Side-chain replacements in a nanobody against a methylated-DNA-[protein]-cysteine S-methyltransferase

Target, methylated-DNA-[protein]-cysteine S-methyltransferase from Methanomicrobiaceae: MHEGSCPFGLWHVHVAWEGDLVSGVCFLRHPASGGVPEQFTRYLAGDVTGLDGLHSVAVEGESLFARIYRAVQEVPYGETTTYGEVARRVGTVPRVVGTAMRLNPTPLVVPCHRVVAKDGPGGFSPSPELKQALLSMEKGKRTY

Starting nanobody (numbered sequentially, as is the target): EVQLVESGGGLVQAGGSLRLSCVASGIDVGFSNLAWYRQPPGNERDWVATIFFEVTLYADSVKGRFTVSRDNAKNTLYLQMNSLEPEDTATYYCWDWRNRIWGQGTLVTVSS

Predicted starting complex, target first:
């Protein structure tokens, strides 16, 4: 199991992985020693295909949450969907989708930032500003 | 407040078995990325196993001997350790990746 971090603005993206399998992503204010898979560095620099070839532990199996995360992975770079649309596609309710987004162990690889509320961006841990920065970067705007 | 409390450690002879428990509060183990780590005396913590939903992963040194599981009704993570070797002697910790929280640890001593 490998761990490392790379910068994104005032944040550091921490990654845990083994081969192509990513088991954790989180955003902290402090770096860790060690690098991350090159896919993360490329993605955070605006590469639309940067994260290709990486897999999340969260999408394995047939649980409701795994199905939600797979549906979210189908949202293309630079696009968004709603909690309600994901819920409809999977056969659940928007509140359950919201819970799955909050509990996502691998943001970015499972692009929960692309799931927004009907009337606004919705929540994002650790901050709504980071969600906006990711969405803006994916639309080709300079964010950090 | 998230808390993790390990138990079930002790002294066991080589070839023996133990089951460790990690009781959680403040999280739901059924929806958490949880891991077992171990710290041999005088060494750094080493990853042992991870569980998240239907995924389990094991360090090569324990694969086939150790099994991670959970009981969602008791909000408890388990580590079943079989065919124990002296090299498995360590303090064992459970770890919540999302909240960055360790338990206090439980000592396992494997004698020859």
């Amino acid at each position: 199991m490998h761990e490392g971090s790379c910068p994104f603005g005032l944040w550091h993206v921490h990654v845990a992985w083994e081969g192509d399998l990513v088991s954790g992503v989180c955003f902290l204010r402090h770096p860790a020693s060690g690098g991350v898979p090159e896919q993360f560095t490329r993605y955070l620099a605006g590469d639309v295909t940067g994260l290709d070839g990486l897999h999340s532990v969260a999408v394995e199996g047939e649980s409701l949450f795994a199905r939600i995360y797979r549906a979210v992975q189908e949202v293309p770079y630079g696009e968004t969907t709603t909690y309600g649309e994901v819920a409809r596609r999977v056969g659940t309710v928007p509140r359950v989708v919201g819970t799955a987004m909050r509990l996502n162990p691998t943001p970015l690889v499972v692009p929960c930032h692309r799931v927004v509320a009907k009337d606004g961006p919705g929540g994002f841990s650790p901050s709504p500003e980071l969600k906006q920065a990711l969405l803006s970067m994916e639309k080709g705007k300079r964010t950090y | 407040e998230v808390q993790l409390v390990e138990s079930g450690g002790g002294l066991v002879q080589a070839g023996g078995s133990l089951r460790l428990s990690c009781v959680a509060s403040g999280i739901d183990v059924g929806f958490s990325n949880l891991a077992w780590y171990r710290q041999p005396p005088g060494n750094e913590r080493d990853w042992v196993a991870t569980i998240f939903f239907e995924v389990t992963l094991y360090a090569d040194s324990v694969k086939g001997r150790f099994t991670v599981s959970r009981d969602n009704a008791k909000n408890t993570l388990y580590l079943q350790m079989n065919s124990l070797e002296p090299e498995d002697t360590a303090t064992y910790y459970c770890w919540d990746w999302r909240n960055r929280i360790w338990g206090q640890g439980t000592l396992v001593t494997v004698s020859s």

Nothing was tested in the laboratory, and all structures and effects on binding are computed predictions.

Round 1. Per the model, binding after replacing Asn33 with Pro in CDR1 moved neither up nor down relative to the parent, here the starting nanobody. Asn33 had hydrogen-bonded to the backbone of target Ser23, whereas proline rested against target Pro105. Nanobody Arg98 also shifted its hydrogen bond from the backbone of target Arg102 to that of Leu103. The Ser23 bond thus appeared dispensable, but the parent was kept.

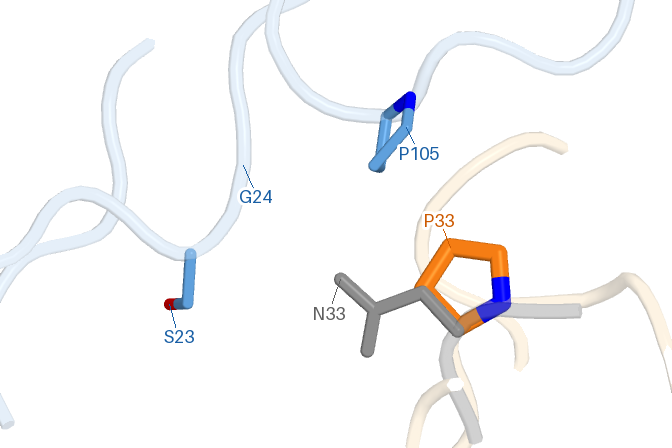
Asn33 to Pro near target Ser23, Gly24 and Pro105, with the old side chain gray, the new one orange and target residues blue. Each close-up shows one of several predicted models, with close polar atoms joined by dashes; the text counts only contacts that most of the models share.

Round 2. The Phe53 to Val variant, altered in CDR2, was predicted to bind less strongly than the parent. Phe53 had lain against Phe65 in a target helix, and the variant could not be placed reliably on the target. Valine is hydrophobic but short and branched close to the backbone, so it may have lacked the reach for this surface. Phe53 was retained.

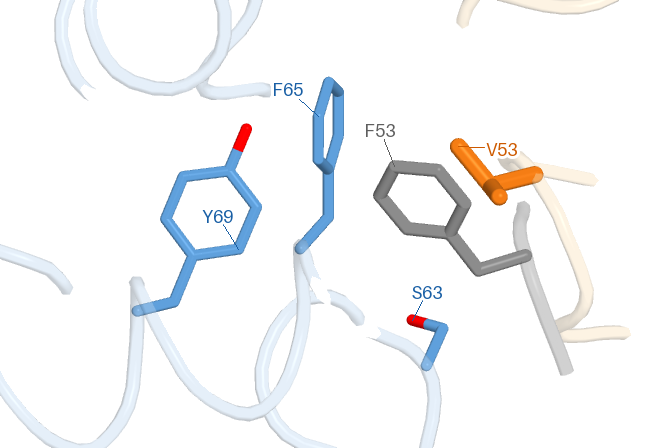
Phe53 to Val, with target Ser63, Phe65 and Tyr69.

Round 3. Benchmarked against the parent, the Gly30 to Glu variant ranked higher for predicted binding. Neither residue at this CDR1 position held a steady contact with the target, so contacts did not explain the gain. Replacing glycine can restrict a loop's flexibility, although that remained conjecture here. The variant became the parent.

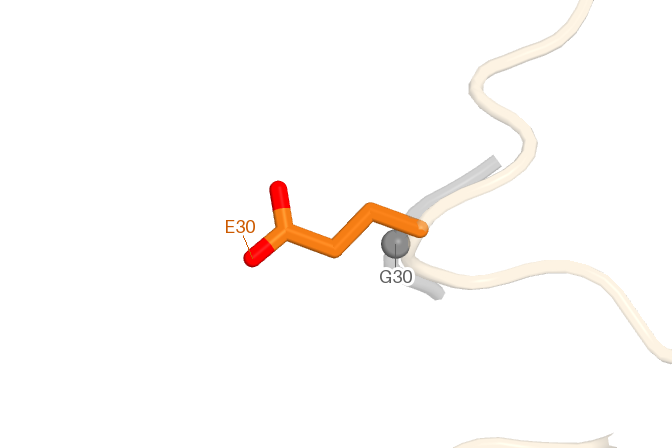
Gly30 to Glu, with no target residue near enough to be drawn.

Round 4. Modelled binding after Val55 to Ala in CDR2 stayed about level with the parent. Valine had touched target Val57 and Glu60, and alanine kept only the first contact. Meanwhile, nanobody Glu54 gained a hydrogen bond to the backbone of target Ser63, and nanobody Leu57 reached target Val57. A smaller nonpolar residue seemed sufficient, perhaps helped by these neighbors. The parent was unchanged.

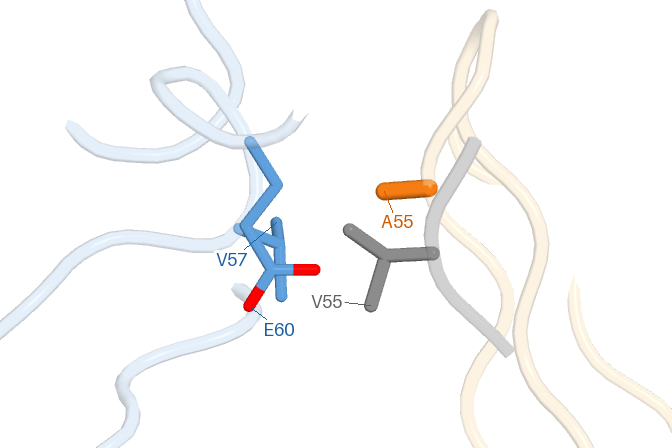
Val55 to Ala, with target Val57 and Glu60.

Round 5. The Leu57 to Thr variant, also in CDR2, was expected to bind far less strongly than the parent. Nanobody Leu57 had made a hydrophobic contact with Leu21 on a target strand, and with threonine no dependable binding arrangement emerged. A shorter side chain bearing a hydroxyl was presumably a poor partner for that leucine. The replacement was discarded.

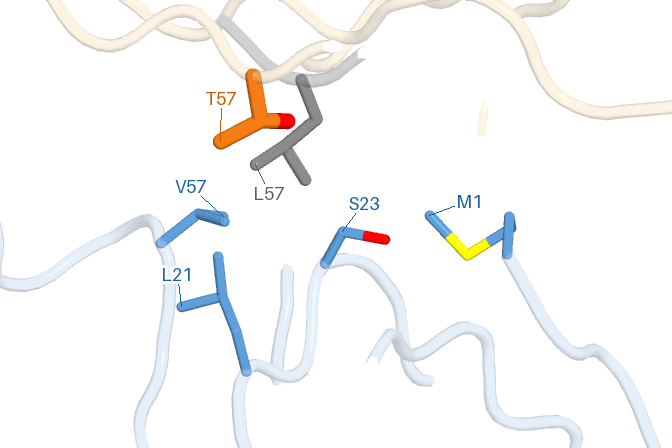
Nanobody Leu57 to Thr, with target Met1, Leu21, Ser23 and Val57.

Round 6. Compared with the parent, the nanobody Leu57 to Arg variant ranked far lower for predicted binding. Its position on the target was again uncertain. Arginine had ample length to replace leucine against target Leu21, but carried a charged tip. The two results together suggested that this site needed nonpolar bulk, and Leu57 stayed.

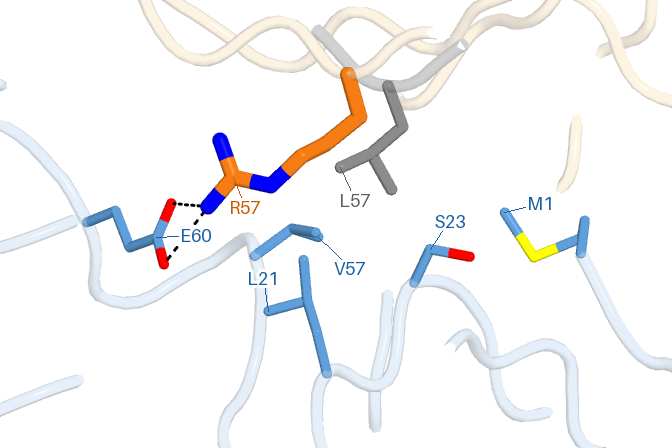
Nanobody Leu57 to Arg, with target Met1, Leu21, Ser23, Val57 and Glu60.

Round 7. Per the model, binding after Asn33 to Val moved sharply upward from the parent. In this parent, Asn33 both touched target Pro105 and hydrogen-bonded to the backbone of target Ser23. Valine kept only the Pro105 contact, while Arg100 in CDR3 gained a salt bridge with target Glu3. A compact hydrocarbon side chain plausibly suited the proline ring better than an amide did. Pro33 had reached the same ring without benefit, so valine's shape, its ordinary backbone or the new salt bridge may also have mattered. Val33 joined Glu30 in the new parent.

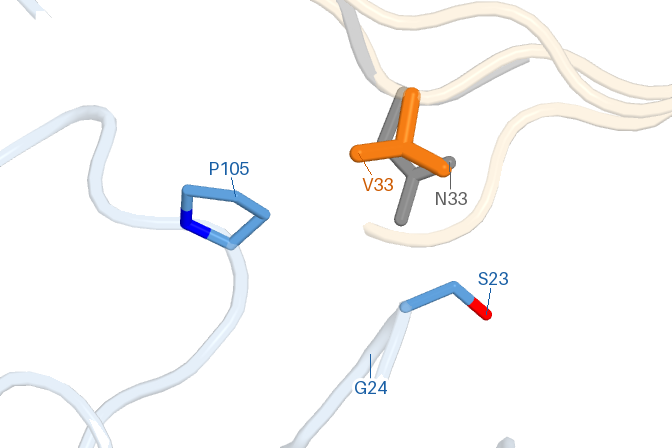
Asn33 to Val, with target Ser23, Gly24 and Pro105.

Round 8. The Thr50 to Gln variant, altered in CDR2, was predicted to bind more weakly than the parent. Threonine had only grazed target Met1, and glutamine brushed both Met1 and Ser23 without engaging either firmly. Nanobody Trp97 also lost its contact with target His14. The longer polar side chain may have disturbed nearby packing while offering little in return. Thr50 was kept.

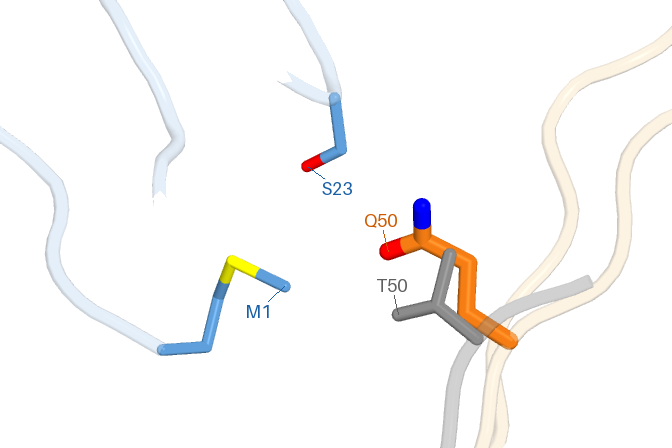
Thr50 to Gln, with target Met1 and Ser23.

Round 9. Set against the parent, the Phe53 to Leu variant ranked higher for predicted binding. Phenylalanine had packed against target Phe65, whereas leucine made only glancing contacts with target Ala58, Ser63, Phe65 and Ala66. These light contacts did not clearly account for the gain, but an aromatic ring was evidently unnecessary. Leucine may have fitted more easily than the rigid ring while retaining reach that valine lacked. Leu53 was carried into the parent.

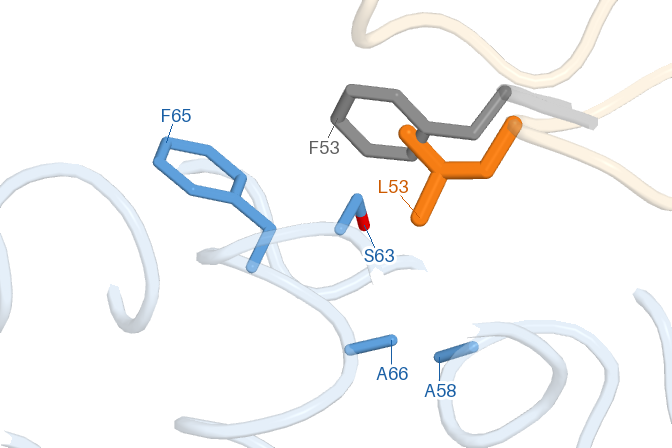
Phe53 to Leu, with target Ala58, Ser63, Phe65 and Ala66.

Round 10. Computed binding after Glu54 to Arg in CDR2 fell far below that of the parent. Glu54 had lain against Gly61 in a target loop and hydrogen-bonded to the backbone of Glu62. Arginine found no lasting contact, and nanobody Arg98 lost both its hydrogen bond and its packing with target Leu103. Although the loop contained the acidic Glu60 and Glu62, a positive charge did not help, suggesting that the fit to its backbone counted for more. Glu54 was retained.

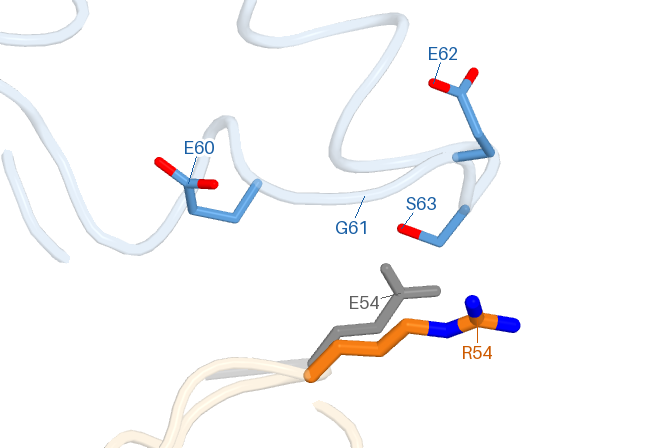
Glu54 to Arg, with target Glu60, Gly61, Glu62 and Ser63.

Round 11. The Phe31 to Tyr variant, altered in CDR1, was predicted to bind about as strongly as the parent. Both rings sat against the helical target residues Phe65 and Leu103. The added hydroxyl was apparently accommodated without contributing anything, consistent with a contact made mainly by the ring. The parent kept Phe31.

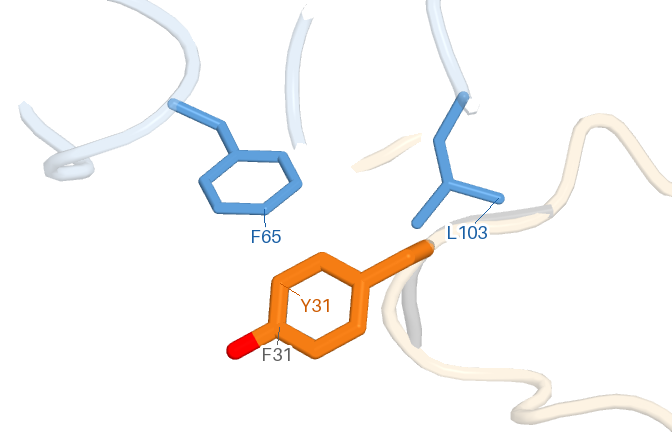
Phe31 to Tyr, with target Phe65 and Leu103.

Round 12. Benchmarked against the parent, the Trp97 to Phe variant in CDR3 ranked lower for predicted binding. Tryptophan had covered Glu3, His14, Ala16, Gly24, Val25 and Cys26 on the target's strands, and phenylalanine no longer reached the first two. Nanobody Arg98 also lost its contacts with target Leu103, as did nanobody Arg100 with target Cys26. The double ring therefore seemed both to span this surface and to steady the neighboring CDR3 residues. Trp97 stayed.

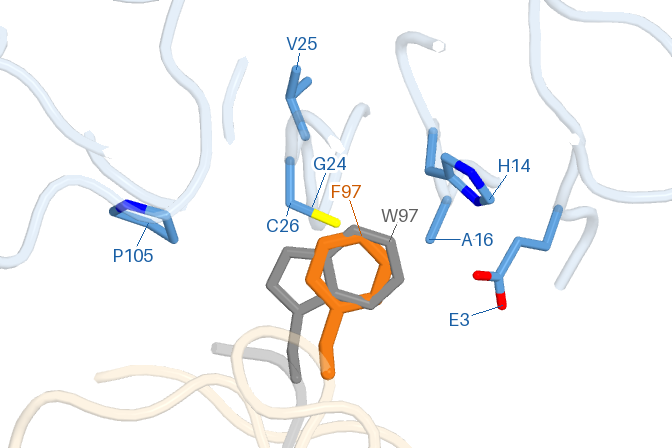
Trp97 to Phe, with target Glu3, His14, Ala16, Gly24, Val25 and Cys26.

Round 13. Per the model, binding after Val55 to Asn moved downward relative to the parent. Asparagine hydrogen-bonded to the backbones of target Val57 and Glu60 and still lay against Glu60, but gave up valine's packing on Val57. Nanobody Trp97 gained a contact with target Val15. Since alanine had preserved the Val57 packing and was tolerated, that nonpolar contact may have been worth more than the new bonds, which required the amide to shed water. The replacement was not adopted.

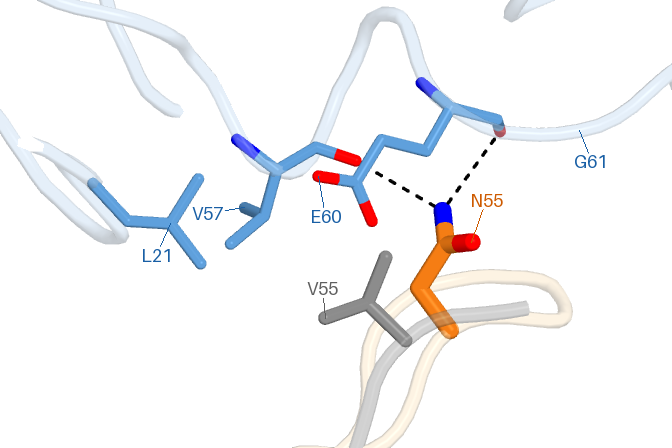
Val55 to Asn, with target Leu21, Val57, Glu60 and Gly61.

Round 14. The Asp28 to Thr variant, altered in CDR1, was expected to bind about as strongly as the parent. Neither side chain engaged the target consistently, so the negative charge at this position appeared to matter little. The parent was left as it was.

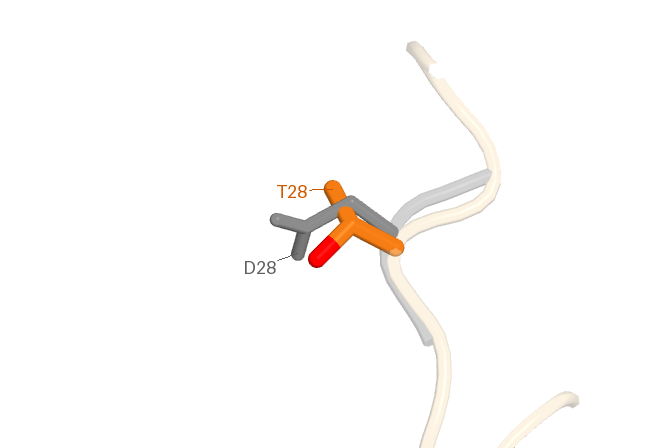
Asp28 to Thr, with no target residue close enough to appear.

Round 15. Relative to the parent, the Trp97 to Tyr variant ranked far lower for predicted binding. Whereas tryptophan had spread across the target's strands, the tyrosine variant yielded no trustworthy placement. Like phenylalanine, tyrosine offered a smaller ring, and its hydroxyl may have been an added burden near the nonpolar target residues Ala16 and Val25. Trp97 was again retained.

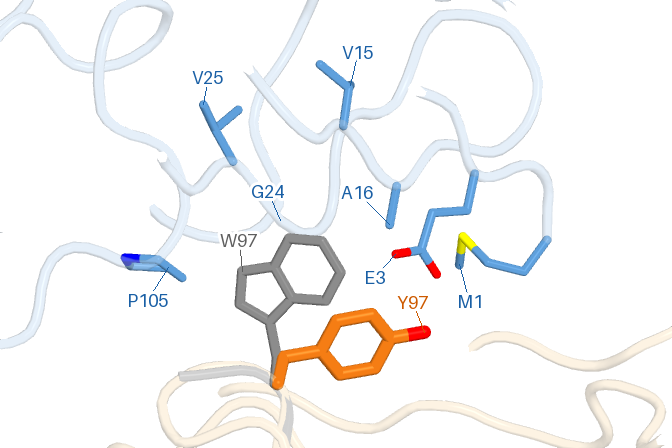
Trp97 to Tyr, overlaid on the parent's pose, with target Met1, Glu3, Val15, Ala16, Gly24, Val25 and Pro105.

Round 16. Modelled binding after Phe52 to Leu in CDR2 dropped steeply from that of the parent. Phe52 had contacted target Val57, Ala58, Tyr69 and Pro105, bridging helical and loop residues, and the variant could not be positioned with confidence. Leucine preserved hydrophobicity, so the size and flat face of the ring were probably what this site required, in contrast to nanobody position 53. Phe52 was kept.

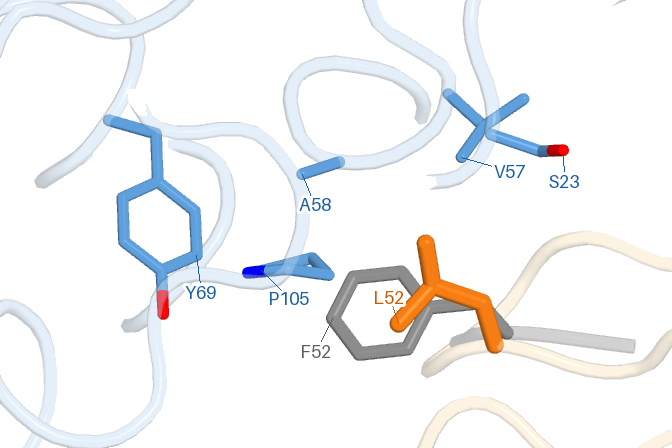
Phe52 to Leu, with target Ser23, Val57, Ala58, Tyr69 and Pro105.

Round 17. The Arg98 to Trp variant, altered in CDR3, was expected to bind far less strongly than the parent. Arg98 had rested on target Leu103 and hydrogen-bonded to its backbone. Tryptophan instead touched target Cys26 and Pro107, and nanobody Phe52 lost its contact with target Val57. The rigid ring seemed unable to replace a long, flexible hydrogen-bond donor, and may have shifted the wider interface. The replacement was discarded.

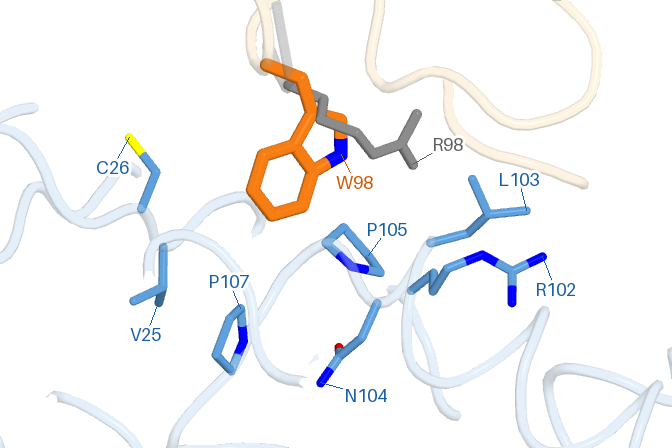
Arg98 to Trp, with target Cys26, Arg102, Leu103, Pro105 and Pro107.

The best design overall carried Gly30 to Glu, Asn33 to Val and Phe53 to Leu. It ranked far above the starting nanobody for predicted binding, and its interface was modelled with confidence.

Final nanobody: EVQLVESGGGLVQAGGSLRLSCVASGIDVEFSVLAWYRQPPGNERDWVATIFLEVTLYADSVKGRFTVSRDNAKNTLYLQMNSLEPEDTATYYCWDWRNRIWGQGTLVTVSS

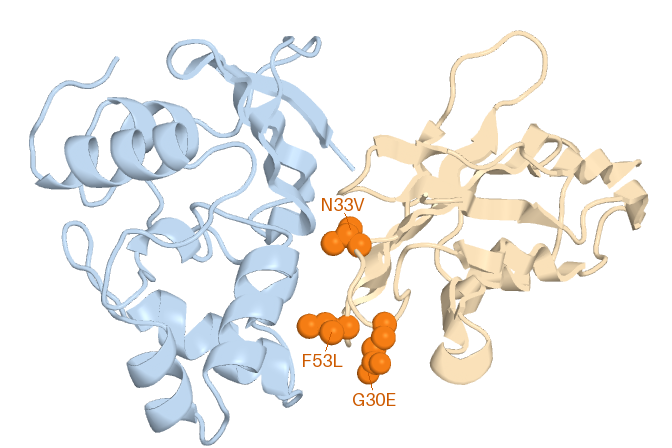
The whole final complex, with the target pale blue, the nanobody pale orange and the side chains that differ from the start shown as orange spheres.

The predictions favored a largely hydrophobic interface with a few well-placed polar contacts. Its nonpolar anchors were nanobody Trp97 across the target strands around Ala16 and Gly24 to Cys26, Phe52 against target Val57, Ala58, Tyr69 and Pro105, and Leu57 against target Leu21. On the polar side, nanobody Glu54 and Arg98 bonded to the target backbone at Glu62 and Leu103, respectively. Nanobody Trp47 on target Met1 and the salt bridge from nanobody Arg100 to target Glu3 were also present, although neither position was varied.

Around these anchors, the model preferred valine at nanobody position 33 beside target Pro105, leucine at 53 and, for reasons the contacts left open, glutamate at 30. It accepted phenylalanine or tyrosine at 31 against target Phe65 and Leu103, and valine or alanine at 55 against target Val57. It disfavored smaller side chains at 52 and 97, polar or charged ones at 57, valine at 53, glutamine at 50, arginine at 54 and tryptophan at 98. Trading nonpolar packing for extra hydrogen bonds at 55 was likewise predicted to weaken binding.